# Editing a minibinder against an archaeal exosome protein

A tyrosine on one of the target's loops meets several helices of a 63-residue minibinder. The target is an exosome protein, or possibly one domain of it, from unclassified Candidatus Bathyarchaeota. Every structure and effect here rests on a computational model's assessment of the interface, with nothing measured.

Target sequence: MIVKDIVKSDVRGIHVRKKVVSIEISLFAHATEDPEKVKKAFQNILPSERIEEVTLRKRTLKGEYGNPIIHYKAKITKPEITEAVLRKIGDNLPQYDKEMLDWELKRRLEKGSLYLRLDKQAAYLEKYKLCNADPIRLRIRFKTSKIDEIRNICKELGMLP

Starting binder: VPDDDERAAREAAEAEIAIRNLRNRPIVPGWVNERAVREVLAAVERSGRDPELARELRELLRR

This is the structural model for those sequences.
């Protein structure tokens, strides 16, 4: 229990923390959506003890019909938080979605950044699901751009099979 | 990097965006803000440009 958490973090977490530069997260709250629920969906993908340590920036845009659209954005650079976010994805992403991510890994990589998209409504329900339509967008920047190294890092984090 | 922020903002400005997603998959109670849907519907109806969108917004209200 406590010993397992310390050993896992100290041995493997140290290596992973040195290999992830940052995580950028963004999502929209559209005029037709409850903005408090959308914000909660964002908070649910953060480690629950660290939510207050992540600043969510907000700006308001206008849609085609004058409707307000809120653009939420956050950037995480603290290694203990980036590791926790990624391990939470690995702990909760369904096996099928991990297999899809593994299959599509090259297509989701650009110059050392891995782009993930998670379902907003699933996240509100504390569930993880890959989604292409109006998602929570994550850009995970690694220190390496080598796909084989990134694949191994993601496997260590539990995000791939 | 700056291209991602600008692209995201452009997508939001060009699209009536939550409507497509909500039309197909409203699974969280209260995810749809009905007052805001009525406001968007009124704006779409005033425009006259998109009667199909107006119909879809009326269906979201289910009345």

That tyrosine is target Y65. Elsewhere, the binder's first helix lies across a strand at target F28, and binder W31 reaches from a loop toward target K37, V38 and Y124.

All edits are to the binder. Each mutant is made from, and compared with, the reference: the best design so far.

## Mutant 1

Q: A13 in helix 1 grazes target K62, G63 and E64, while E16 in helix 2 rests on target Y65. What do A13→R and E16→N do?

A: The mutant scores above the start and becomes the reference. R13 lies along target L61, K62 and G63 and forms a backbone hydrogen bond with target E64, while N16 makes only light contacts. The arginine's reach may explain the gain, though both edits arrive together.

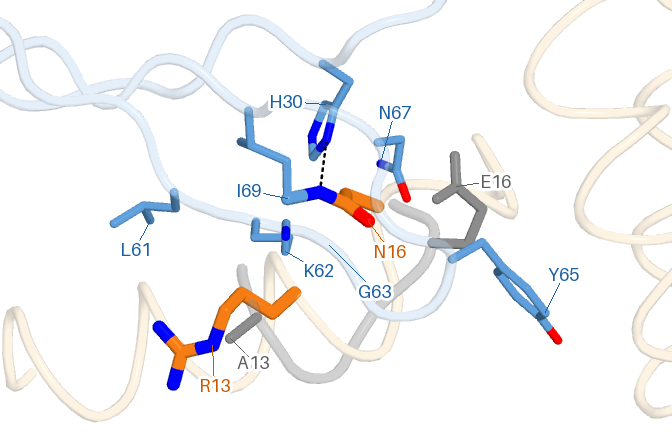
E16→N and A13→R, with old side chains in gray, new ones in orange, and target residues including L61, K62 and Y65 in blue. Each close-up shows one of several predicted models, with close polar atoms joined by dashes; some don't hold up in repeat predictions, and the text doesn't count them.

## Mutant 2

Q: N16 brushes target H30, G63, N67 and I69, and loop residue N33 pairs its backbone with that of target T32. How do N16→A and N33→I fare?

A: They rank far worse, and the model cannot place the binder reliably. Branched isoleucine may disfavor the loop shape needed for that pairing.

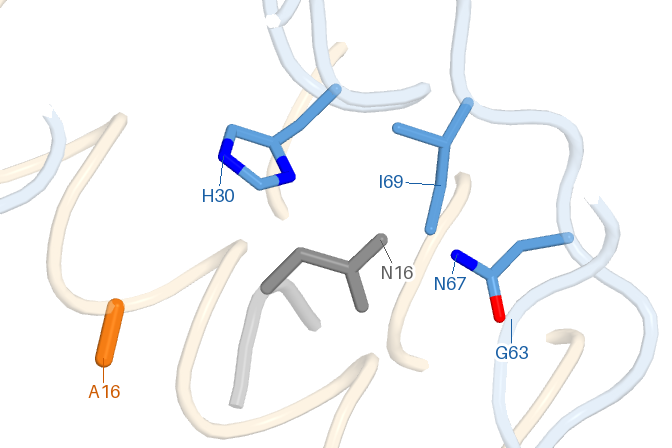
N16→A, overlaid on the reference pose, near target H30, G63, N67 and I69.

## Mutant 3

Q: R13 follows the target loop around G63. Loop residue I27 skims target Q121, and A36 and V40 in helix 3 skim target A31. What about R13→K, I27→L, A36→I and V40→A?

A: The predicted loss is large, with no dependable binding pose. Altered packing around helix 3 could contribute, but no single edit can be blamed.

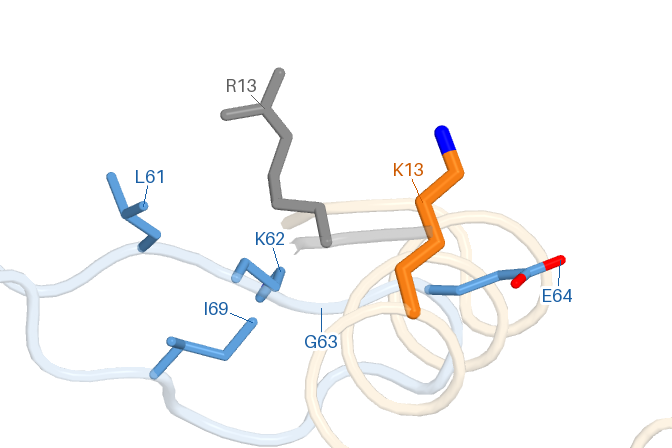
R13→K, overlaid on the reference pose, beside target L61, K62, G63 and E64.

## Mutant 4

Q: R7 in helix 1 has no lasting target contact, and I27 only just reaches target Q121. What follows from R7→D and I27→L?

A: This pair ranks better and is carried forward. D7 and L27 contact the target as little as their predecessors, although binder N33 now leans on target E33. The contacts at the edited positions do not explain the gain.

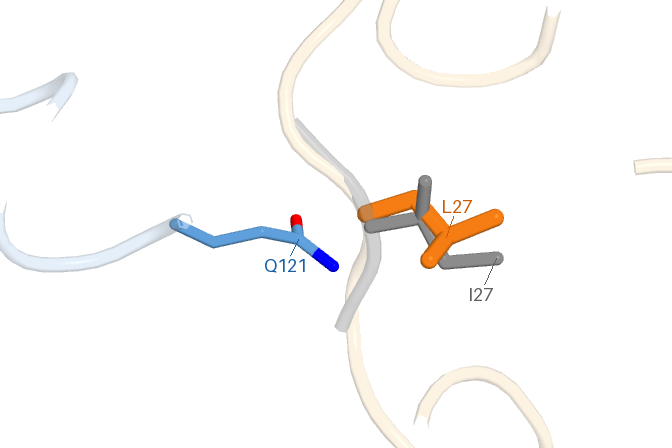
I27→L beside target Q121.

## Mutant 5

Q: Loop residue R25 forms a salt bridge with target D119 and touches target Q121, while L53 in helix 4 meets target Y65. How do R25→L and L53→F compare?

A: They score far below the reference. F53 still meets the tyrosine, but L25 leaves the target, and binder D3 and E6 lose salt bridges to target R117 and R59. Leucine cannot pair with aspartate's charge, a plausible part of the cost.

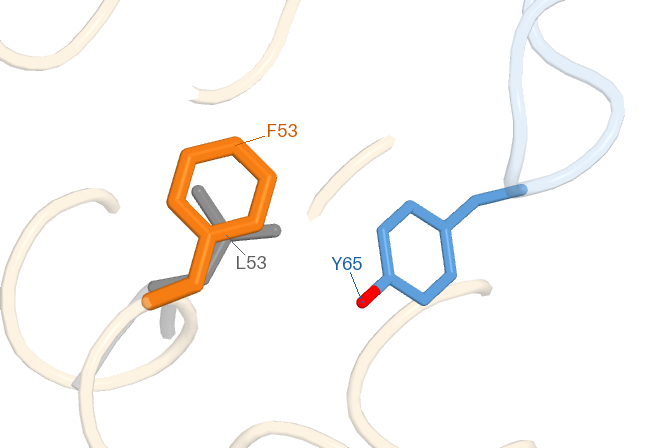
L53→F next to target Y65.

## Mutant 6

Q: L27 lightly touches target Q121, as loop residue D50 does target Y65. What happens with L27→S and D50→G?

A: These edits are expected to hurt greatly. Both light contacts persist, but the binder shifts, losing the same D3 and E6 bridges and A9's contact with target F28. Serine and glycine may loosen the loops that position the helices.

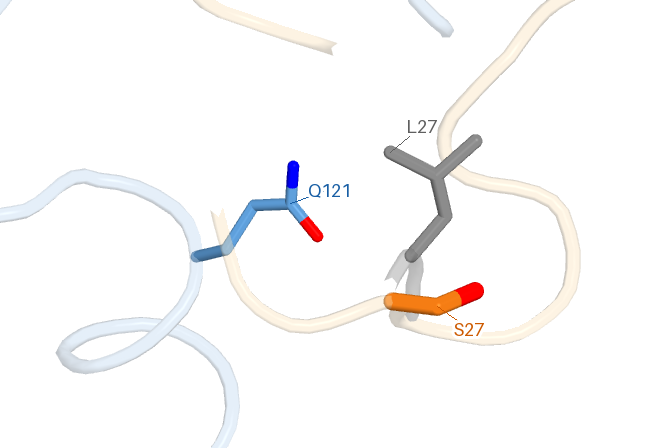
L27→S beside target Q121.

## Mutant 7

Q: A8 in helix 1 sits against target F28 and R137, and loop residue R49 against target Y65. Where do A8→E and R49→K rank?

A: They rank worse. E8 finds no stable partner, K49 scarcely reaches the tyrosine, and binder R13 loses its backbone bond. Glutamate is probably too large and polar for a spot where the helix lies close to an aromatic ring.

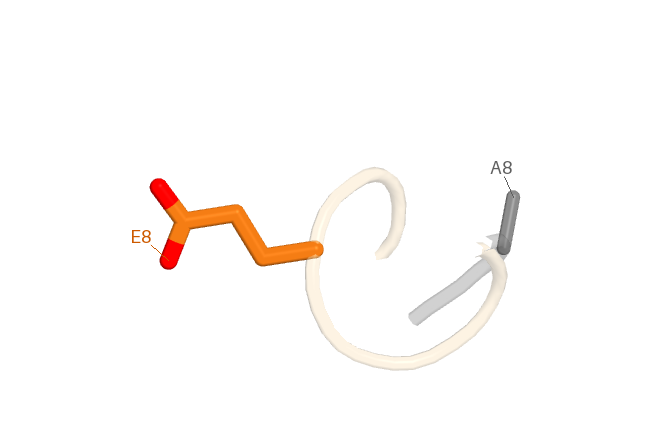
A8→E, with the old binder overlaid on the new pose and no target residue near enough to draw.

## Mutant 8

Q: Loop residue P29 grazes target K37, and V40 rests on target N67. What is the effect of P29→D and V40→Q?

A: The result is a predicted loss. Both new residues make only glancing contacts, and binder V44 and S47 come off target Y65. Polar glutamine may unsettle helix 3, though removing proline's rigidity could also matter.

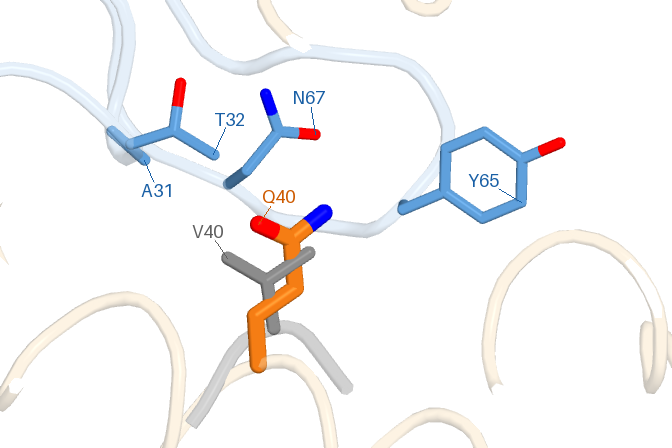
V40→Q among target A31, T32, Y65 and N67.

## Mutant 9

Q: W31 nestles among target K37, V38, K120, Q121 and Y124, hydrogen bonding to target E33 and, through the backbone, D34. Binder V37 in helix 3 touches target T32. What do W31→N and V37→K bring?

A: They bring a large predicted loss and an uncertain pose. Asparagine probably cannot fill the tryptophan's pocket, and lysine adds charge at a packing contact.

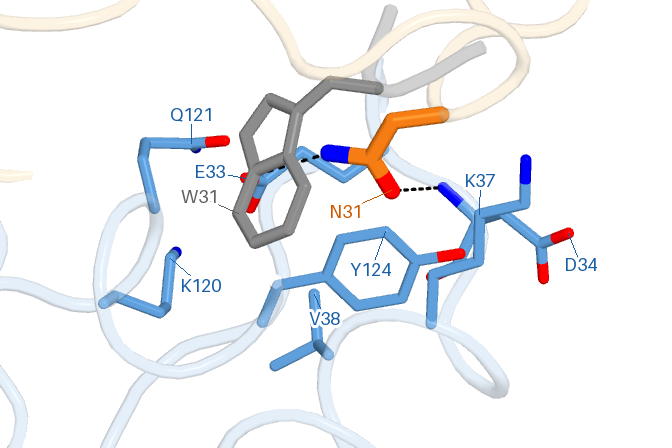
W31→N with target E33, K37, V38 and Y124 among its neighbors.

## Mutant 10

Q: A8 contacts target F28 and R137, while L57 in helix 4 brushes target T32. How does the binder respond to A8→G and L57→V?

A: It scores far below the reference. G8 hardly reaches its partners, V57 has none, and binder R25 loses its salt bridge. Glycine removes a packing methyl group and tends to destabilize helices, either of which could contribute.

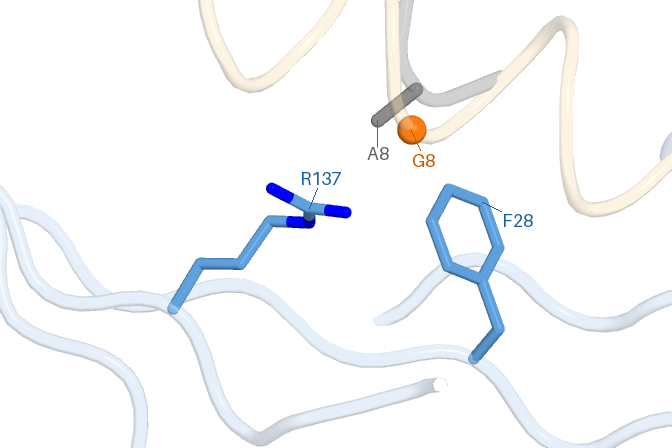
A8→G facing target F28 and R137.

## Mutant 11

Q: Terminal V1 skims target E110, A12 in helix 1 meets target F28, R25 pairs with target D119, and L53 meets target Y65. What comes of V1→I, A12→S, R25→Q and L53→V?

A: The mutant ranks worse. The new residues touch the target only faintly, and the binder moves, breaking the salt bridges from D3, D5 and E6 to target R117, K73 and R59. Reduced nonpolar packing and the missing arginine charge may share the blame.

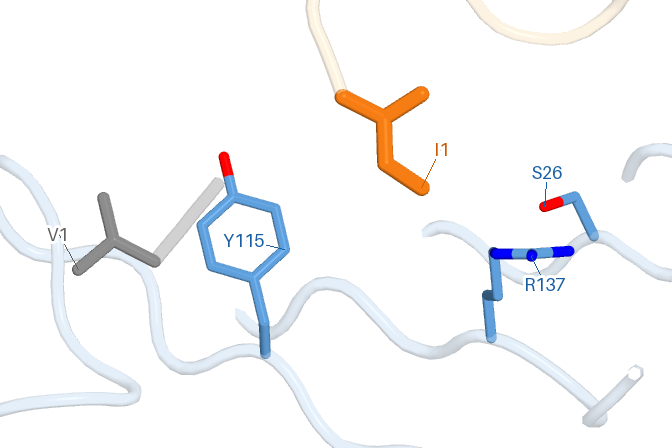
V1→I, with the old binder overlaid on the new pose, near target S26, Y115 and R137.

## Mutant 12

Q: D3, just before helix 1, touches target Y115 and bridges to target R117 and R137. Loop residue V32 grazes target T32. What do D3→A and V32→E change?

A: They are expected to hurt badly. A3 loses contact, E32 settles against target T32, and the binder shifts. New salt bridges form elsewhere, but those from binder D5 and E6 vanish, suggesting that D3 helps hold helix 1 in place.

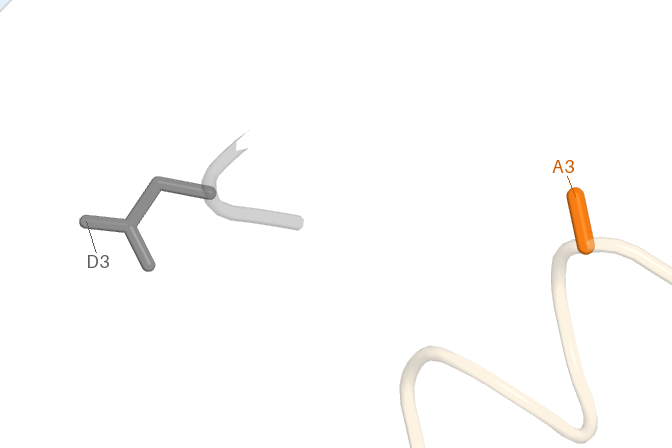
D3→A, with the old binder overlaid on the new pose and no target residue within drawing range.

## Mutant 13

Q: I17 in helix 2 brushes target H30 and D134, R25 bridges to target D119, A36 skims target A31, and V40 meets target N67. How do I17→L, R25→L, A36→L and V40→N perform?

A: They rank far worse. L36 gains packing against target T32, and N40 hydrogen bonds to the backbone of target A31. However, the pose changes and the bridges from binder positions 3, 5, 6 and 25 break, which probably outweighs those additions.

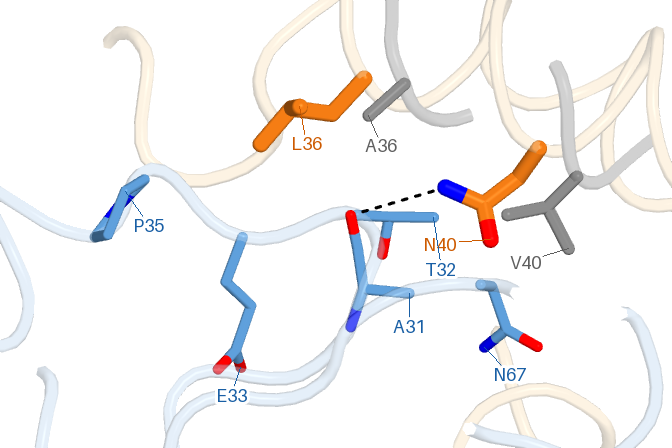
V40→N and A36→L near target A31, T32 and N67.

## Mutant 14

Q: I17 lies at the edge of contact with target H30, and W31 fills the pocket by target Y124. What about I17→K and W31→L?

A: The mutant scores far below the reference, and its placement is unreliable. Leucine is hydrophobic but lacks tryptophan's broad ring and hydrogen bond donor, so hydrophobicity alone may not suffice.

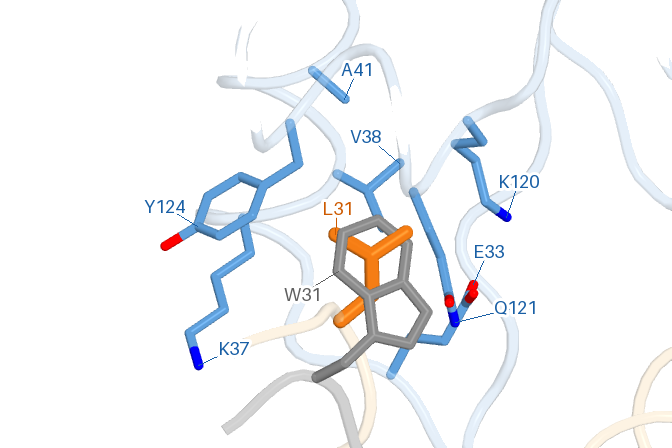
W31→L amid target residues including E33, V38, A41 and Y124.

## Mutant 15

Q: R13 lies on target L61 and G63 and bonds to the backbone of target E64. E59 in helix 4 has no regular target partner. Where do R13→A and E59→R lead?

A: They lead to a predicted loss. A13 keeps the backbone bond but gives up the packing, and the bridges from binder D3 and E6 to target R117 and R59 disappear. This fits a role for the long side chain, without isolating it.

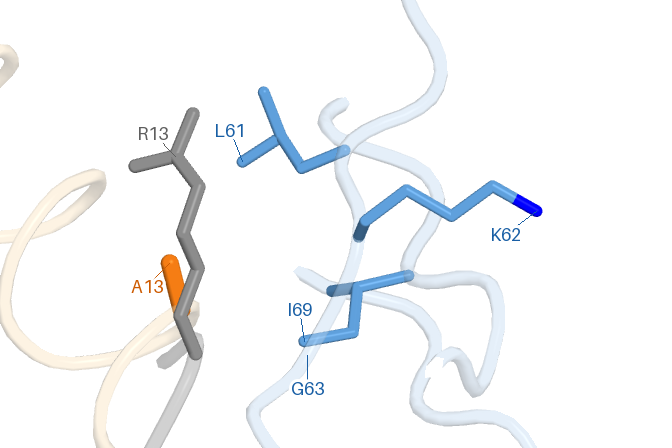
R13→A beside target L61, K62, G63 and I69.

## Mutant 16

Q: Loop residue G30 lightly touches target D34 and K37, next to W31 in its pocket. How do G30→R and W31→V score?

A: They score far below the reference, with no trustworthy pose. Valine likely leaves much of the pocket empty, and replacing glycine may restrict the loop's turn.

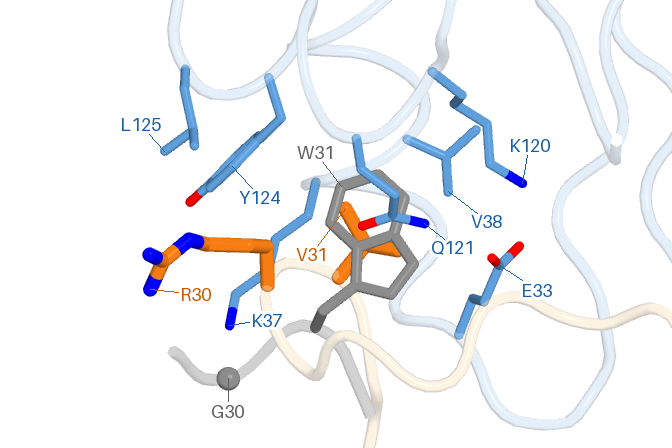
W31→V and G30→R near target E33, K37, Y124 and L125.

## Mutant 17

Q: W31 hydrogen bonds to target E33 from its pocket, and V44 in helix 3 rests on target Y65. What results from W31→F and V44→Y?

A: The predicted loss is large, and the pose is unresolved. Phenylalanine is aromatic, but its smaller ring cannot donate that bond. The new tyrosine might also crowd target Y65.

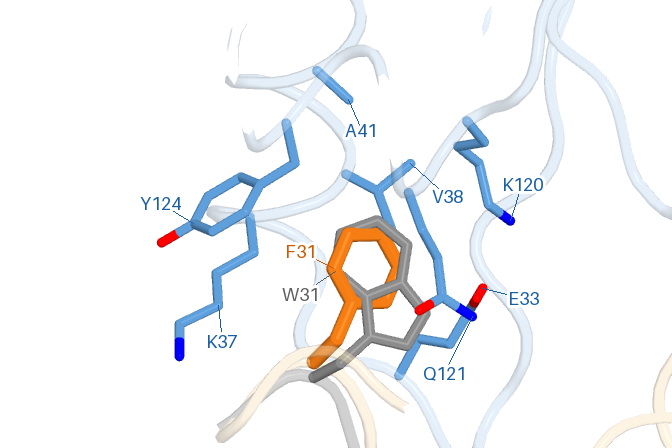
W31→F with target E33, V38, K120 and Y124 among its neighbors.

## Mutant 18

Q: N16 now has no consistent target contact, nor does R62 in helix 4. N33 bonds to the backbone of target T32 and leans on target E33, while V37 touches target T32. What do N16→R, N33→D, V37→A and R62→E do?

A: Together they are expected to help, and they are kept. D33 and A37 preserve the old contacts, R16 grazes target E64, E62 stays clear, and binder L22 now meets target E33. A smaller residue at 37 may permit a closer fit, but the contacts single out no cause.

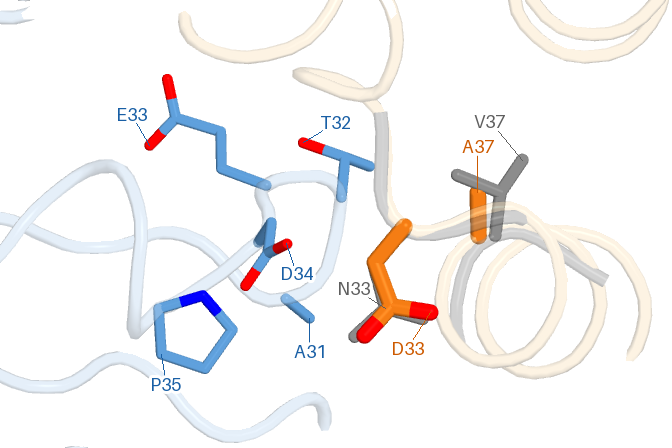
N33→D and V37→A beside target A31, T32, E33 and D34.

## The resulting design

Mutant 18 is the overall best and ranks far better than the start. It carries R7→D, A13→R, E16→R (by way of asparagine), I27→L, N33→D, V37→A and R62→E.

Final binder: VPDDDEDAAREAREARIAIRNLRNRPLVPGWVDERAAREVLAAVERSGRDPELARELRELLER

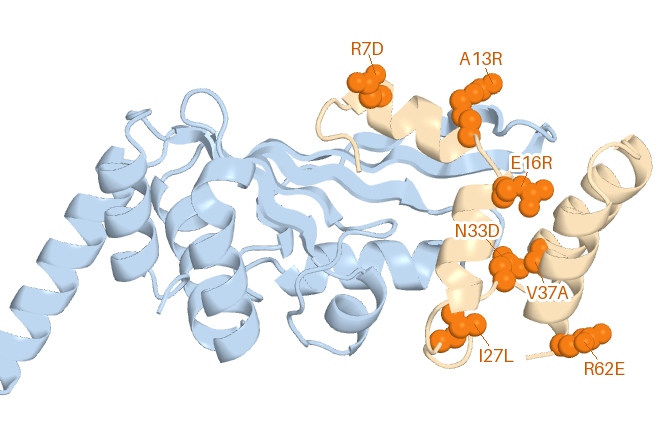
The final complex, with the target pale blue, the binder pale orange, and side chains that differ from the start as orange spheres.

## What this target wants

Every mutant combines edits, so preferences at single positions are inferences. The predictions favor tryptophan at binder position 31, filling the pocket by target Y124 and bonding to target E33. Every mutant that replaces it ranks far worse. Nearby, asparagine or aspartate at 33 maintains the backbone bond to target T32.

They also favor acidic binder residues at 3, 5 and 6, facing target R117, K73 and R59, and small alanines at 8, 9 and 12 over target F28. Arginine suits position 13, along target K62 and G63, and position 25, opposite target D119. Binder V44, S47 and L53 supply modestly sized side chains around target Y65.

The predictions argue against removing those charges, putting glutamate or glycine at 8, or accepting new local contacts at the price of pulling helix 1 off the target's strands.